# Shaping an antibody against a Photobacterium regulator

The target is a putative transcriptional regulator from Photobacterium, or possibly one domain of it. Its site spans strands, loops and helices, with charged side chains around a small hydrophobic patch.

Target sequence: MSEQSDSSINKFVDVYSKLSKHNLADLRAIYHQDIIFEDPAHRVVGWQNLDDYFNRLFKSVKECQFEIHETCFQQDTAYVQWTMTFSHPRLSGGKAREVKGCSCLKYRDGLVIYHRDYFDLGEMLYEGIPLVGGLIRRLKENL

Starting antibody Fv: VH: QVQLQQPGTDLVKPGASVKLSCKASGYTFTDAVLHWVKQRPGQGLEWIGNIFPAYDAVNQNEKFKNKATLTVDKSSSTAYMHLSSLTSEDSAVYYCAITRYTDIYWGQGTTLTVSS VL: DIVMTQSQKFMSTSVGDRVSVTCKASQNIGNALAWYQQKPGQSPKALIYSASKRYSGVPDRFTGSGSGTDFTLTISDVQSEDLTEYFCEQSYDYPYTFGGGTKLEIK

Folding the sequences together gives this model.
């Protein structure tokens, strides 16, 4: 029942663990042409648009690496827990930042046809901006 | 329950245009991809293109780029296909279908007859 | 465009027989292959997705197999309602394309 799911998840983990601006083309092997990709800031549809999105993303950051942790797969749905380490010249003075996240993946034909990332956008972007980030952190700490 | 409602028939004259409809219900209209398929007797099934309602994003078979225009009205959960400059080659059954992950649902089709 | 070829347009069979409908892709499409059944005057009915997975409610006598370029729909213990037309479809790359169809007829 989950033999194809193990192969599909292992491929996802392998590609993302090695992902860099030099091998983004490898993502074609894991995504369906009709992919719908979402994160807290973006919604991207179709493989060509997703390829363009990742190329722009990796061009704008100095470093971006994923460490994959727990995975869970049932039927055609997977959840993948990860930590992303990245640096951007306009965030925290260009210092490396870590963001923890989770991806919901839905599979068709052994390919990801739906990908939704869940992570704290404030942690990723806004908390690295002077003044605004301080306010956001204070609000989170007092919840 | 997913349902795709299409008019059963339409009769038009050569040179005219027609706008075929596909009204969706039973799912969130913006969560799926809607496809259009043409079927002529003896020529089988041809994929015309699809539309992602959430973005109004269209991918279209090059054969139909000057024939068909795909749109949606999100407020009525209805997809439309506008066919222009009709000829007898356009006489066919036109299906809409949605895909949502592994699922697929077909409309009953509209039989378009282009006749002088 | 990826060409999907169903080499036999017609196949003769009898109730109770085992029949195999073939479909060949002009390039490797992995498992991105679906099988449809269509009765006269009706819309296509999805039988198989991902080359070998049955949709809910599809009888066990329908079995899909193959990967890459060569695909087969096998119908075991053919029933009278199965004597109709079958199409394959690839959804690997745009434009999505269908096979020309194979009609099962009574012998």
């Amino acid at each position: 029942m989950s033999e194809q799911s193990d192969s599909s998840i292992n491929k996802f983990v392998d590609v993302y663990s090695k992902l860099s601006k030099h091998n983004l083309a490898d993502l074609r092997a894991i995504y369906h042409q009709d992919i719908i990709f979402e994160d807290p800031a973006h919604r991207v549809v179709g493989w060509q648009n997703l390829d363009d999105y990742f190329n722009r993303l990796f061009k704008s950051v100095k470093e971006c690496q994923f460490e994959i942790h727990e995975t869970c797969f049932q039927q055609d749905t997977a959840y993948v827990q990860w930590t992303m380490t990245f640096s951007h010249p306009r965030l925290s003075g260009g210092k490396a930042r870590e963001v923890k996240g989770c991806s919901c993946l839905k599979y068709r034909d052994g390919l990801v046809i739906y990908h939704r990332d869940y992570f704290d956008l404030g942690e990723m972007l806004y908390e690295g901006i002077p003044l605004v980030g301080g306010l956001i952190r204070r609000l989170k700490e007092n919840l | 329950q997913v349902q795709l409602q299409q008019p059963g028939t339409d009769l038009v004259k050569p040179g005219a245009s027609v706008k075929l409809s596909c009204k969706a219900s039973g799912y969130t209209f913006t969560d799926a991809v809607l496809h259009w398929v043409k079927q002529r007797p003896g020529q089988g099934l041809e994929w015309i293109g699809n539309i992602f309602p959430a973005y109004d994003a269209v991918n279209q078979n090059e054969k139909f780029k000057n024939k068909a225009t795909l749109t949606v009205d999100k407020s009525s959960s209805t997809a439309y296909m506008h066919l222009s400059s009709l000829t007898s080659e356009d006489s066919a059954v036109y299906y809409c279908a949605i895909t949502r992950y592994t699922d697929i649902y077909w409309g009953q089709g509209t039989t378009l007859t282009v006749s002088s | 465009d990826i060409v999907m070829t169903q080499s036999q347009k017609f196949m003769s069979t009898s109730v109770g027989d085992r029949v195999s409908v073939t479909c060949k892709a002009s390039q490797n499409i992995g498992n991105a292959l679906a099988w449809y059944q269509q009765k006269p005057g009706q819309s296509p009915k999805a039988l198989i997705y991902s080359a070998s997975k049955r949709y809910s409610g599809v009888p066990d006598r329908f079995t899909g197999s193959g990967s890459g370029t060569d695909f087969t729909l096998t119908i075991s213990d053919v029933q009278s309602e199965d004597l109709t037309e079958y199409f394959c479809e690839q959804s690997y790359d745009y434009p999505y394309t269908f096979g020309g169809g194979t009609k099962l007829e009574i012998k």

Antibody residues are marked HC (heavy chain) or LC (light chain), and numbering is sequential along each chain. Every structure and outcome here comes from computation, with nothing measured in a laboratory.

At the start, HC CDR2 covers target Ile36, Arg43 and Val45, while HC CDR3 meets target Lys106, Arg108 and Tyr114. The LC loops reach target Arg28, Gln33, Asp34, Asp76 and Asp109. Each trial mutates the best design so far, called the incumbent, and is compared with it.

## Trial 1: HC Tyr101Glu

How does HC Tyr101Glu, in CDR3, compare with the starting design?

Prediction: It probably underperforms. The tyrosine rests against target Lys106 and Tyr114, and its backbone hydrogen-bonds to target Arg108. Glutamate offers these basic neighbours an opposite charge but removes the ring. No reliable pose emerges, so lost packing is only a possible cause.

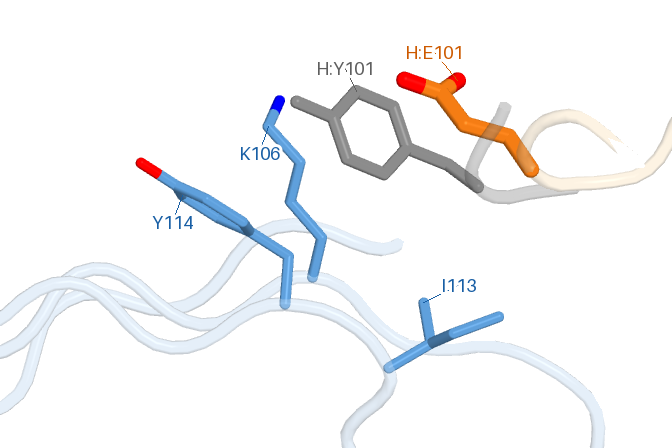
HC Tyr101Glu is shown with the old side chain gray, the new one orange, and target Lys106, Ile113 and Tyr114 blue. In every panel, a dashed line is a polar contact in that particular model; the text goes by what most predictions agree on, which may be fewer bonds.

## Trial 2: HC Tyr101Asp

What happens to binding with the shorter acid, HC Tyr101Asp?

Prediction: Modelled binding decreases sharply. Aspartate has even less hydrocarbon to lay against target Lys106 and Tyr114. Its placement is uncertain, but both acids suggest that nearby positive charge is insufficient reason to give up a ring.

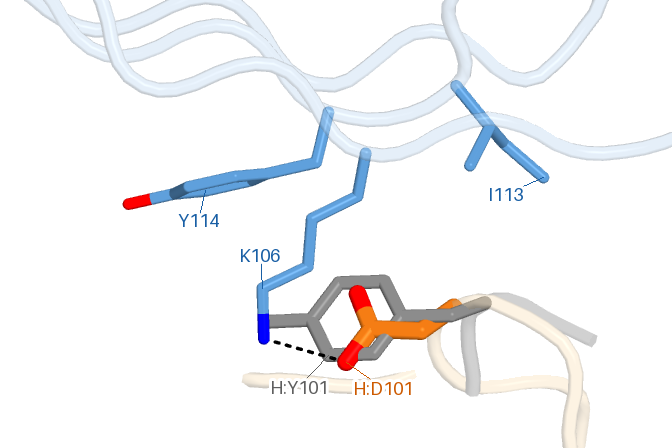
HC Tyr101Asp appears with target Lys106, Ile113 and Tyr114.

## Trial 3: LC Asn31Gln and LC Tyr49Asp

Should a variant with LC Asn31Gln in CDR1 and LC Tyr49Asp in the framework keep, gain or lose binding?

Prediction: It is expected to lose a great deal. The asparagine only grazes target Gln4 and Asp109, as the tyrosine does target Asp76 and Arg108. Such faint contacts do not explain the loss, and the variant has no dependable structure.

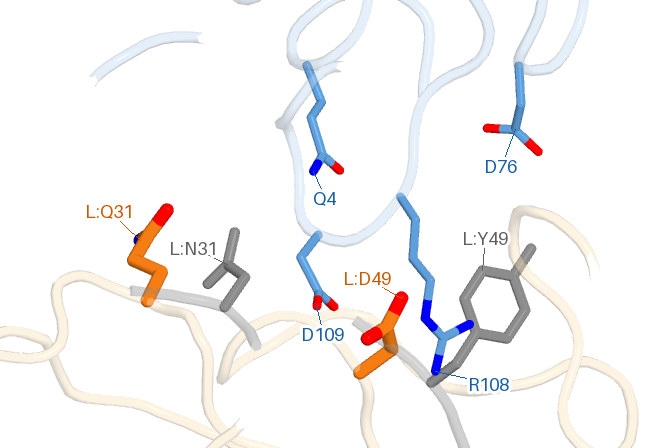
LC Asn31Gln and LC Tyr49Asp appear with target Gln4, Asp76, Arg108 and Asp109.

## Trial 4: LC Asn31Asp

How would you describe the impact of LC Asn31Asp on binding?

Prediction: Positive, most likely. Where asparagine made only glancing contact, aspartate hydrogen-bonds to target Gln4 and settles against target Asp109. A carboxylate is a good hydrogen-bond acceptor, which may help despite the like charge nearby. This design becomes the incumbent.

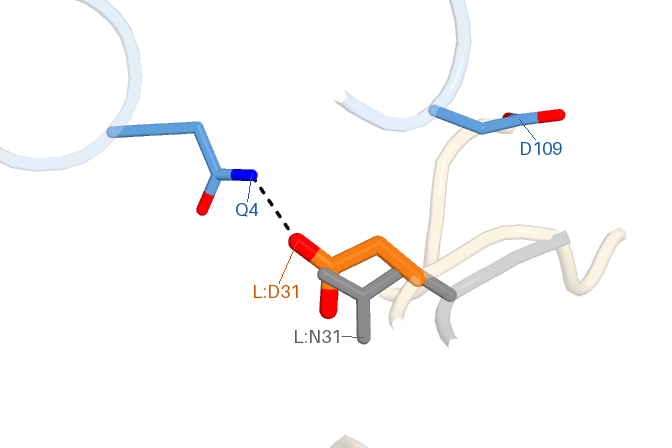
LC Asn31Asp is drawn beside target Gln4 and Asp109.

## Trial 5: LC Tyr92Gln

How does LC Tyr92Gln, in CDR3, measure up to the incumbent?

Prediction: It probably falls far short. Tyrosine lies against target Arg28 and Leu111, with a backbone hydrogen bond to the arginine. Glutamine merely brushes target Arg28 and Gln33. Elsewhere, LC Tyr49 gains a hydrogen bond to target Asp76, while HC Tyr101 loses its backbone bond to target Arg108. The ring may help seat the wider interface.

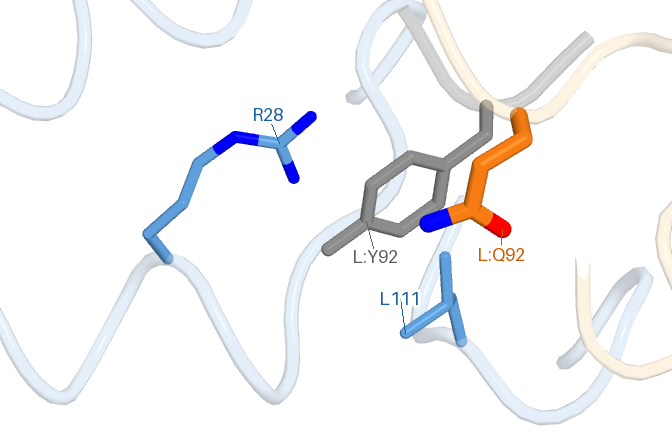
LC Tyr92Gln appears with target Arg28 and Leu111.

## Trial 6: HC Thr99Asp and LC Tyr94Phe

What happens when the CDR3 loops receive HC Thr99Asp and LC Tyr94Phe?

Prediction: Computed binding drops steeply. The threonine skims target Asp34 and Arg108, while the tyrosine contacts target Gln33 and hydrogen-bonds to target Asp34. Phenylalanine lacks the hydroxyl, and the new aspartate could repel target Asp34. Either might matter, but the mutations come together and yield no trustworthy pose.

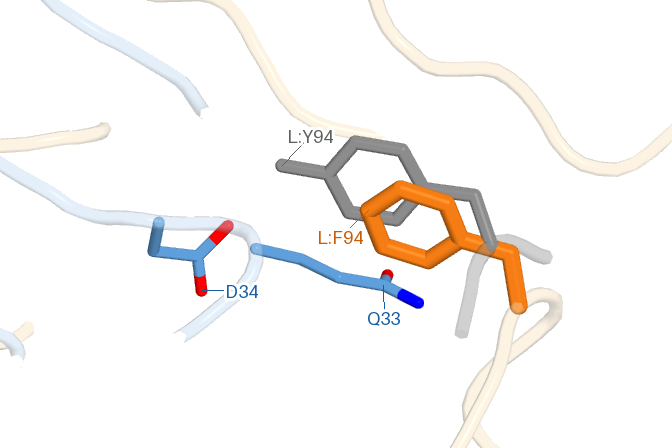
LC Tyr94Phe is shown with target Gln33 and Asp34.

## Trial 7: LC Tyr94Arg and LC Tyr96Phe

Is binding kept, gained or lost with LC Tyr94Arg and LC Tyr96Phe in CDR3?

Prediction: A large loss is expected. Both tyrosines hydrogen-bond to target Asp34, and their rings meet target Gln33 and Asp34 respectively. Arginine could in principle pair with the acid, but no convincing arrangement appears. Removing both hydroxyls is a plausible cause, with each mutation's share unknown.

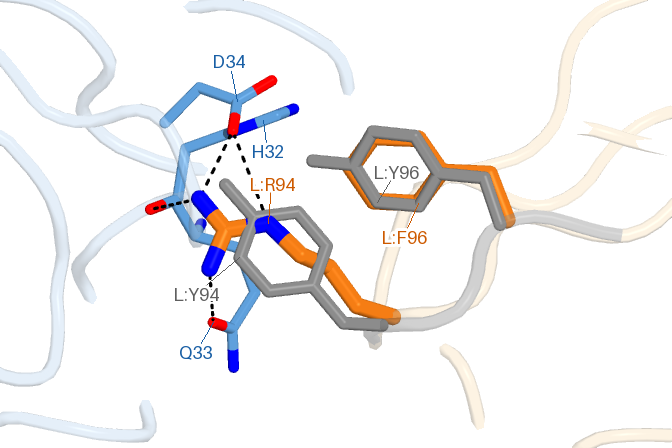
LC Tyr94Arg and LC Tyr96Phe appear with target His32, Gln33 and Asp34.

## Trial 8: HC Tyr101Ser

What impact does a small, neutral replacement, HC Tyr101Ser, have?

Prediction: Negative, most likely. Serine keeps the backbone bond to target Arg108 but gives up the packing against target Lys106 and Tyr114. Other packing against target Arg108, Asp109 and Leu111 also slips, although gains include a hydrogen bond from LC Tyr55 to target Arg108. Since serine and both acids fall short, the missing ring is the simplest shared explanation.

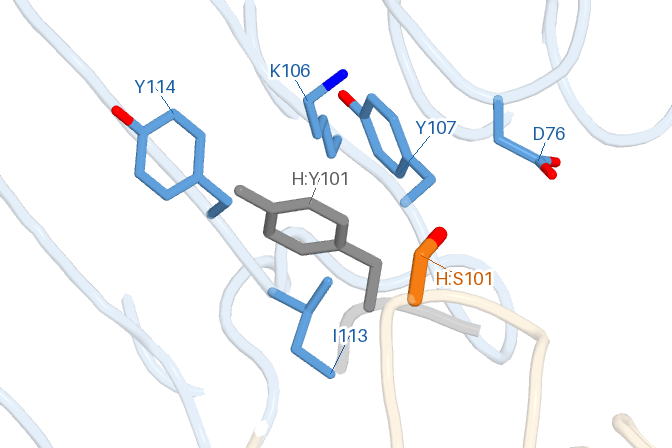
HC Tyr101Ser is drawn among target Asp76, Lys106, Tyr107, Ile113 and Tyr114.

## Trial 9: HC Asp31Asn and HC Ala57Tyr

How do HC Asp31Asn in CDR1 and HC Ala57Tyr in CDR2 fare against the incumbent?

Prediction: Together they probably outperform it. The aspartate hardly reaches target Ile36, whereas asparagine rests on target Tyr114. The alanine scarcely meets target Val45, whereas tyrosine covers it and target Asn49. Fuller contact may explain the gain, though neither mutation can take sole credit. Both are carried forward.

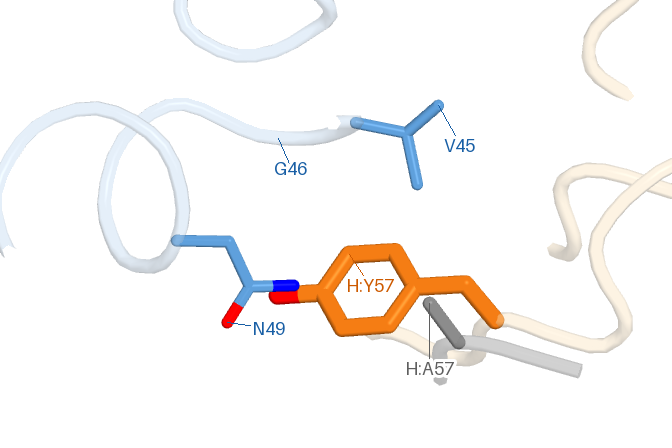
HC Ala57Tyr appears with target Val45, Gly46 and Asn49.

## Trial 10: LC Asp31Ser

What happens to binding on introducing LC Asp31Ser?

Prediction: Modelled binding stays about the same. Aspartate's hydrogen bond to target Gln4 and packing against target Asp109 give way to a serine hydrogen bond with that target aspartate's backbone. One polar contact seems to substitute for another, so negative charge appears optional here. The incumbent retains aspartate.

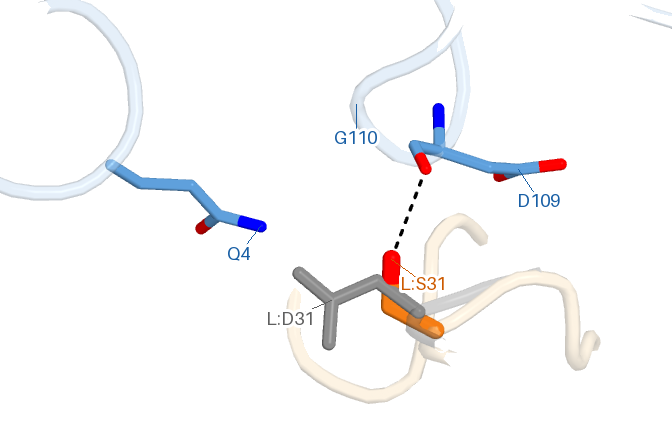
LC Asp31Ser is shown beside target Gln4, Asp109 and Gly110.

## Trial 11: HC Asn50Trp and HC Tyr55Val

Should HC Asn50Trp with HC Tyr55Val, both in CDR2, keep, gain or lose binding?

Prediction: The pair is expected to lose heavily. The asparagine hydrogen-bonds to target Asp34, and the tyrosine spans target Ile36, Arg43 and Val45. Tryptophan may crowd a polar spot, while valine has less reach than tyrosine. Without a credible pose, both ideas remain guesses.

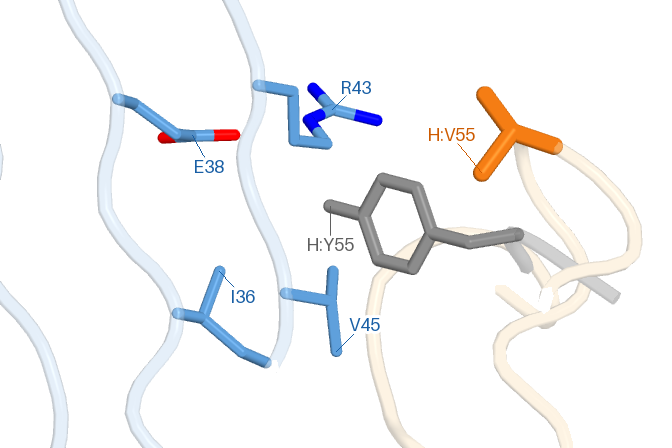
HC Tyr55Val appears with target Ile36, Glu38, Arg43 and Val45.

## Trial 12: HC Tyr57Gln

How would you rate the impact of HC Tyr57Gln?

Prediction: Negligible, most likely. Glutamine still leans on target Val45 but no longer on target Asn49, and LC Ser91 loses hydrogen bonds to target His32 and Asp109. Reaching the valine may matter more than having a ring. The incumbent keeps tyrosine.

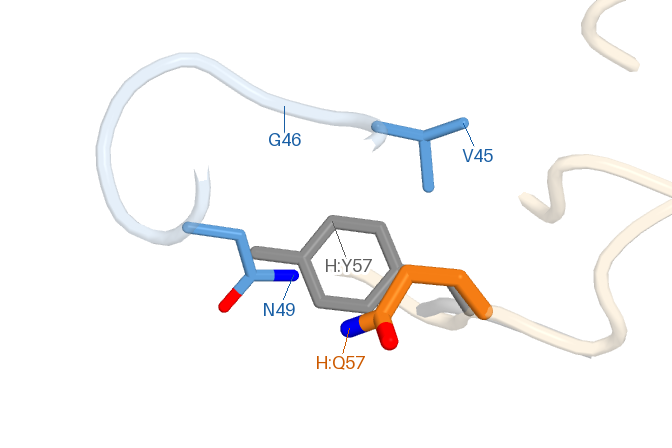
HC Tyr57Gln is drawn with target Val45, Gly46 and Asn49.

## Trial 13: LC Tyr92Gln

How does LC Tyr92Gln compare now that the incumbent carries HC Asn31 and HC Tyr57?

Prediction: It probably underperforms again, though less severely. Glutamine now preserves the backbone bond to target Arg28 but still forfeits packing against target Arg28 and Leu111. Neighbouring hydrogen bonds to target His32 and Gln33 vanish, while HC Tyr55 gains one to target Glu38. Both trials of this mutation point toward the ring's packing.

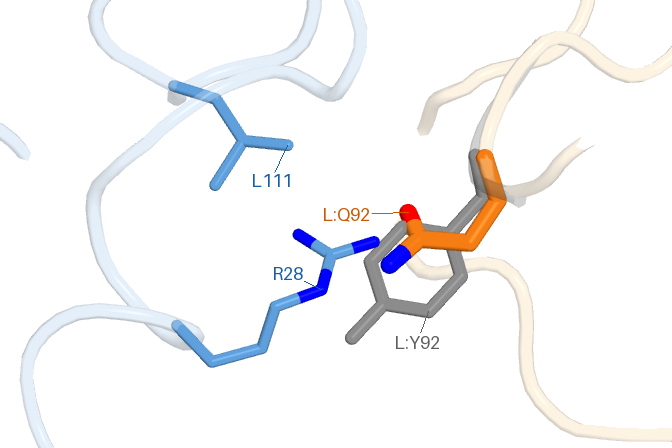
LC Tyr92Gln is shown beside target Arg28 and Leu111.

## Trial 14: LC Tyr49His and LC Ser50Ala

What happens with LC Tyr49His in the framework and LC Ser50Ala in CDR2?

Prediction: Computed binding decreases. Histidine, like the tyrosine, makes little contact. Serine hydrogen-bonds to target Asp109 through both side chain and backbone, whereas alanine rests against it with only the backbone bond. The missing hydroxyl is a reasonable suspect, but it is not tested alone. Other contacts also shift: hydrogen bonds form to target Arg43 and Arg108, and the one to target Gln4 breaks.

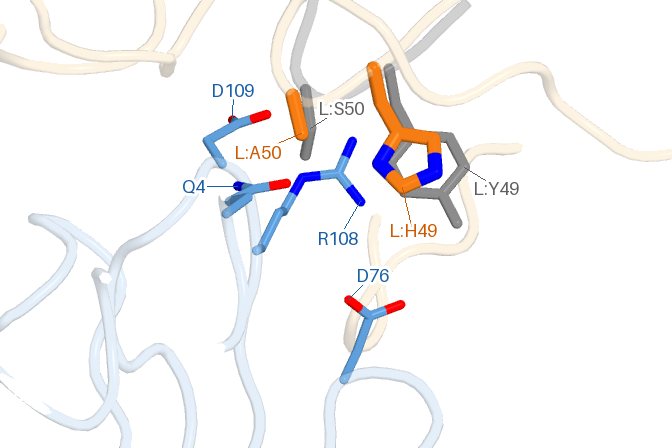
LC Ser50Ala and LC Tyr49His appear with target Gln4, Asp76, Arg108 and Asp109.

## Trial 15: HC Tyr57Leu and LC Lys53Tyr

Is binding kept, gained or lost when the CDR2 loops take HC Tyr57Leu and LC Lys53Tyr?

Prediction: Much of it is expected to be lost. The lysine forms a salt bridge with target Asp76, which tyrosine cannot reproduce. HC Tyr57 covers target Val45 and Asn49, and its tolerance of glutamine turns suspicion toward the lost charge. Still, leucine is untested alone, and the variant's geometry is unresolved.

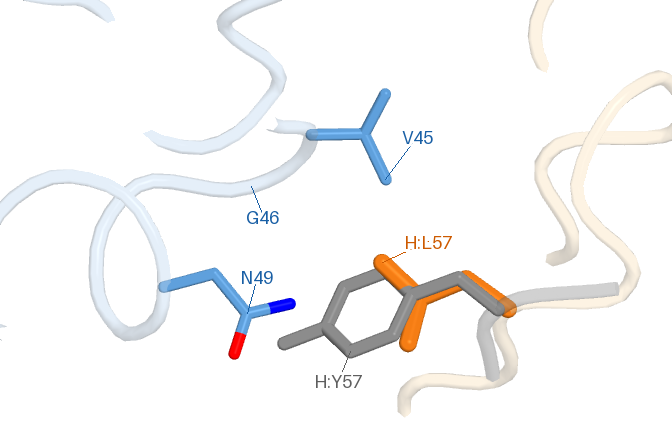
HC Tyr57Leu is drawn beside target Val45, Gly46 and Asn49.

## Trial 16: HC Tyr55Asp

How would you describe the impact of HC Tyr55Asp, in CDR2?

Prediction: Positive, most likely. Aspartate gives up tyrosine's contact with target Ile36, stays against target Arg43 and Val45, and adds a salt bridge to the arginine. HC Thr30 gains a backbone hydrogen bond to that same arginine, while LC Ser91 loses its bond to target Asp109. The charge pairing plausibly outweighs the lost ring. This design becomes the incumbent.

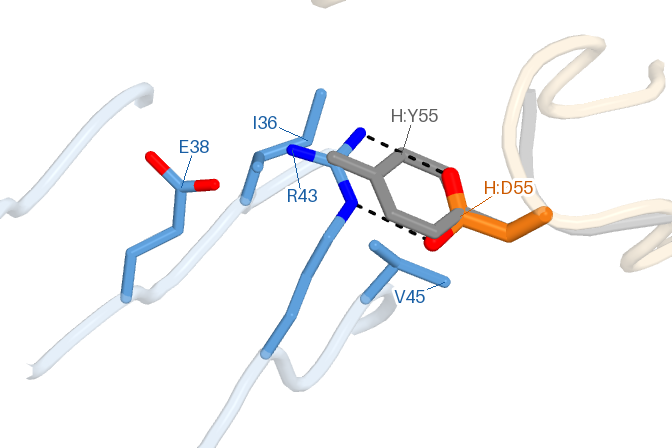
HC Tyr55Asp appears with target Ile36, Glu38, Arg43 and Val45.

## The resulting design

The best design overall carries HC Asp31Asn, HC Tyr55Asp, HC Ala57Tyr and LC Asn31Asp. It is predicted to be far better than the start, with moderate confidence in its modelled interface.

Final sequence: VH: QVQLQQPGTDLVKPGASVKLSCKASGYTFTNAVLHWVKQRPGQGLEWIGNIFPADDYVNQNEKFKNKATLTVDKSSSTAYMHLSSLTSEDSAVYYCAITRYTDIYWGQGTTLTVSS VL: DIVMTQSQKFMSTSVGDRVSVTCKASQNIGDALAWYQQKPGQSPKALIYSASKRYSGVPDRFTGSGSGTDFTLTISDVQSEDLTEYFCEQSYDYPYTFGGGTKLEIK

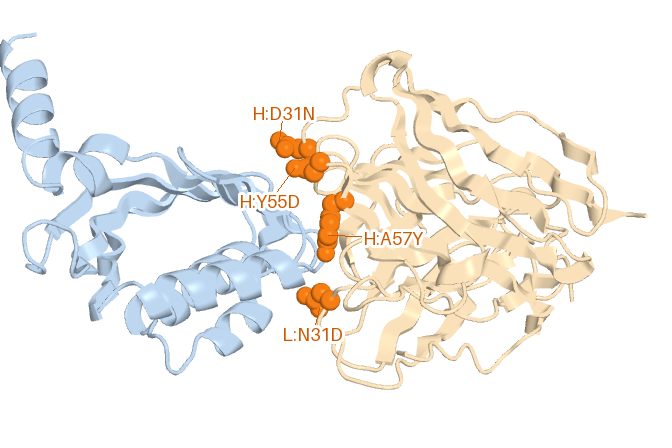
The whole final complex shows the target in pale blue, the binder in pale orange, and side chains that differ from the start as orange spheres.

## What this target wants

The predictions favor tyrosine at HC 101, against target Lys106 and Tyr114, and at LC 92, beside target Arg28. They also favor aspartate at HC 55, where it can pair with target Arg43.

Around the target's acids, they favor keeping hydrogen-bond donors and positive charge: HC Asn50, LC Tyr94 and LC Tyr96 for target Asp34, LC Ser50 for target Asp109, and LC Lys53 for target Asp76. This advice rests on paired mutations, so each residue's importance is less certain.

Other positions allow some choice. Aspartate and serine serve about equally at LC 31. Tyrosine and glutamine do likewise at HC 57, reaching target Val45 in designs that also carry HC Asn31.

The predictions argue against replacing the rings at HC 101 and LC 92 with smaller polar side chains, stripping partners from the target's aspartates, or adding an acid merely because a basic residue lies nearby.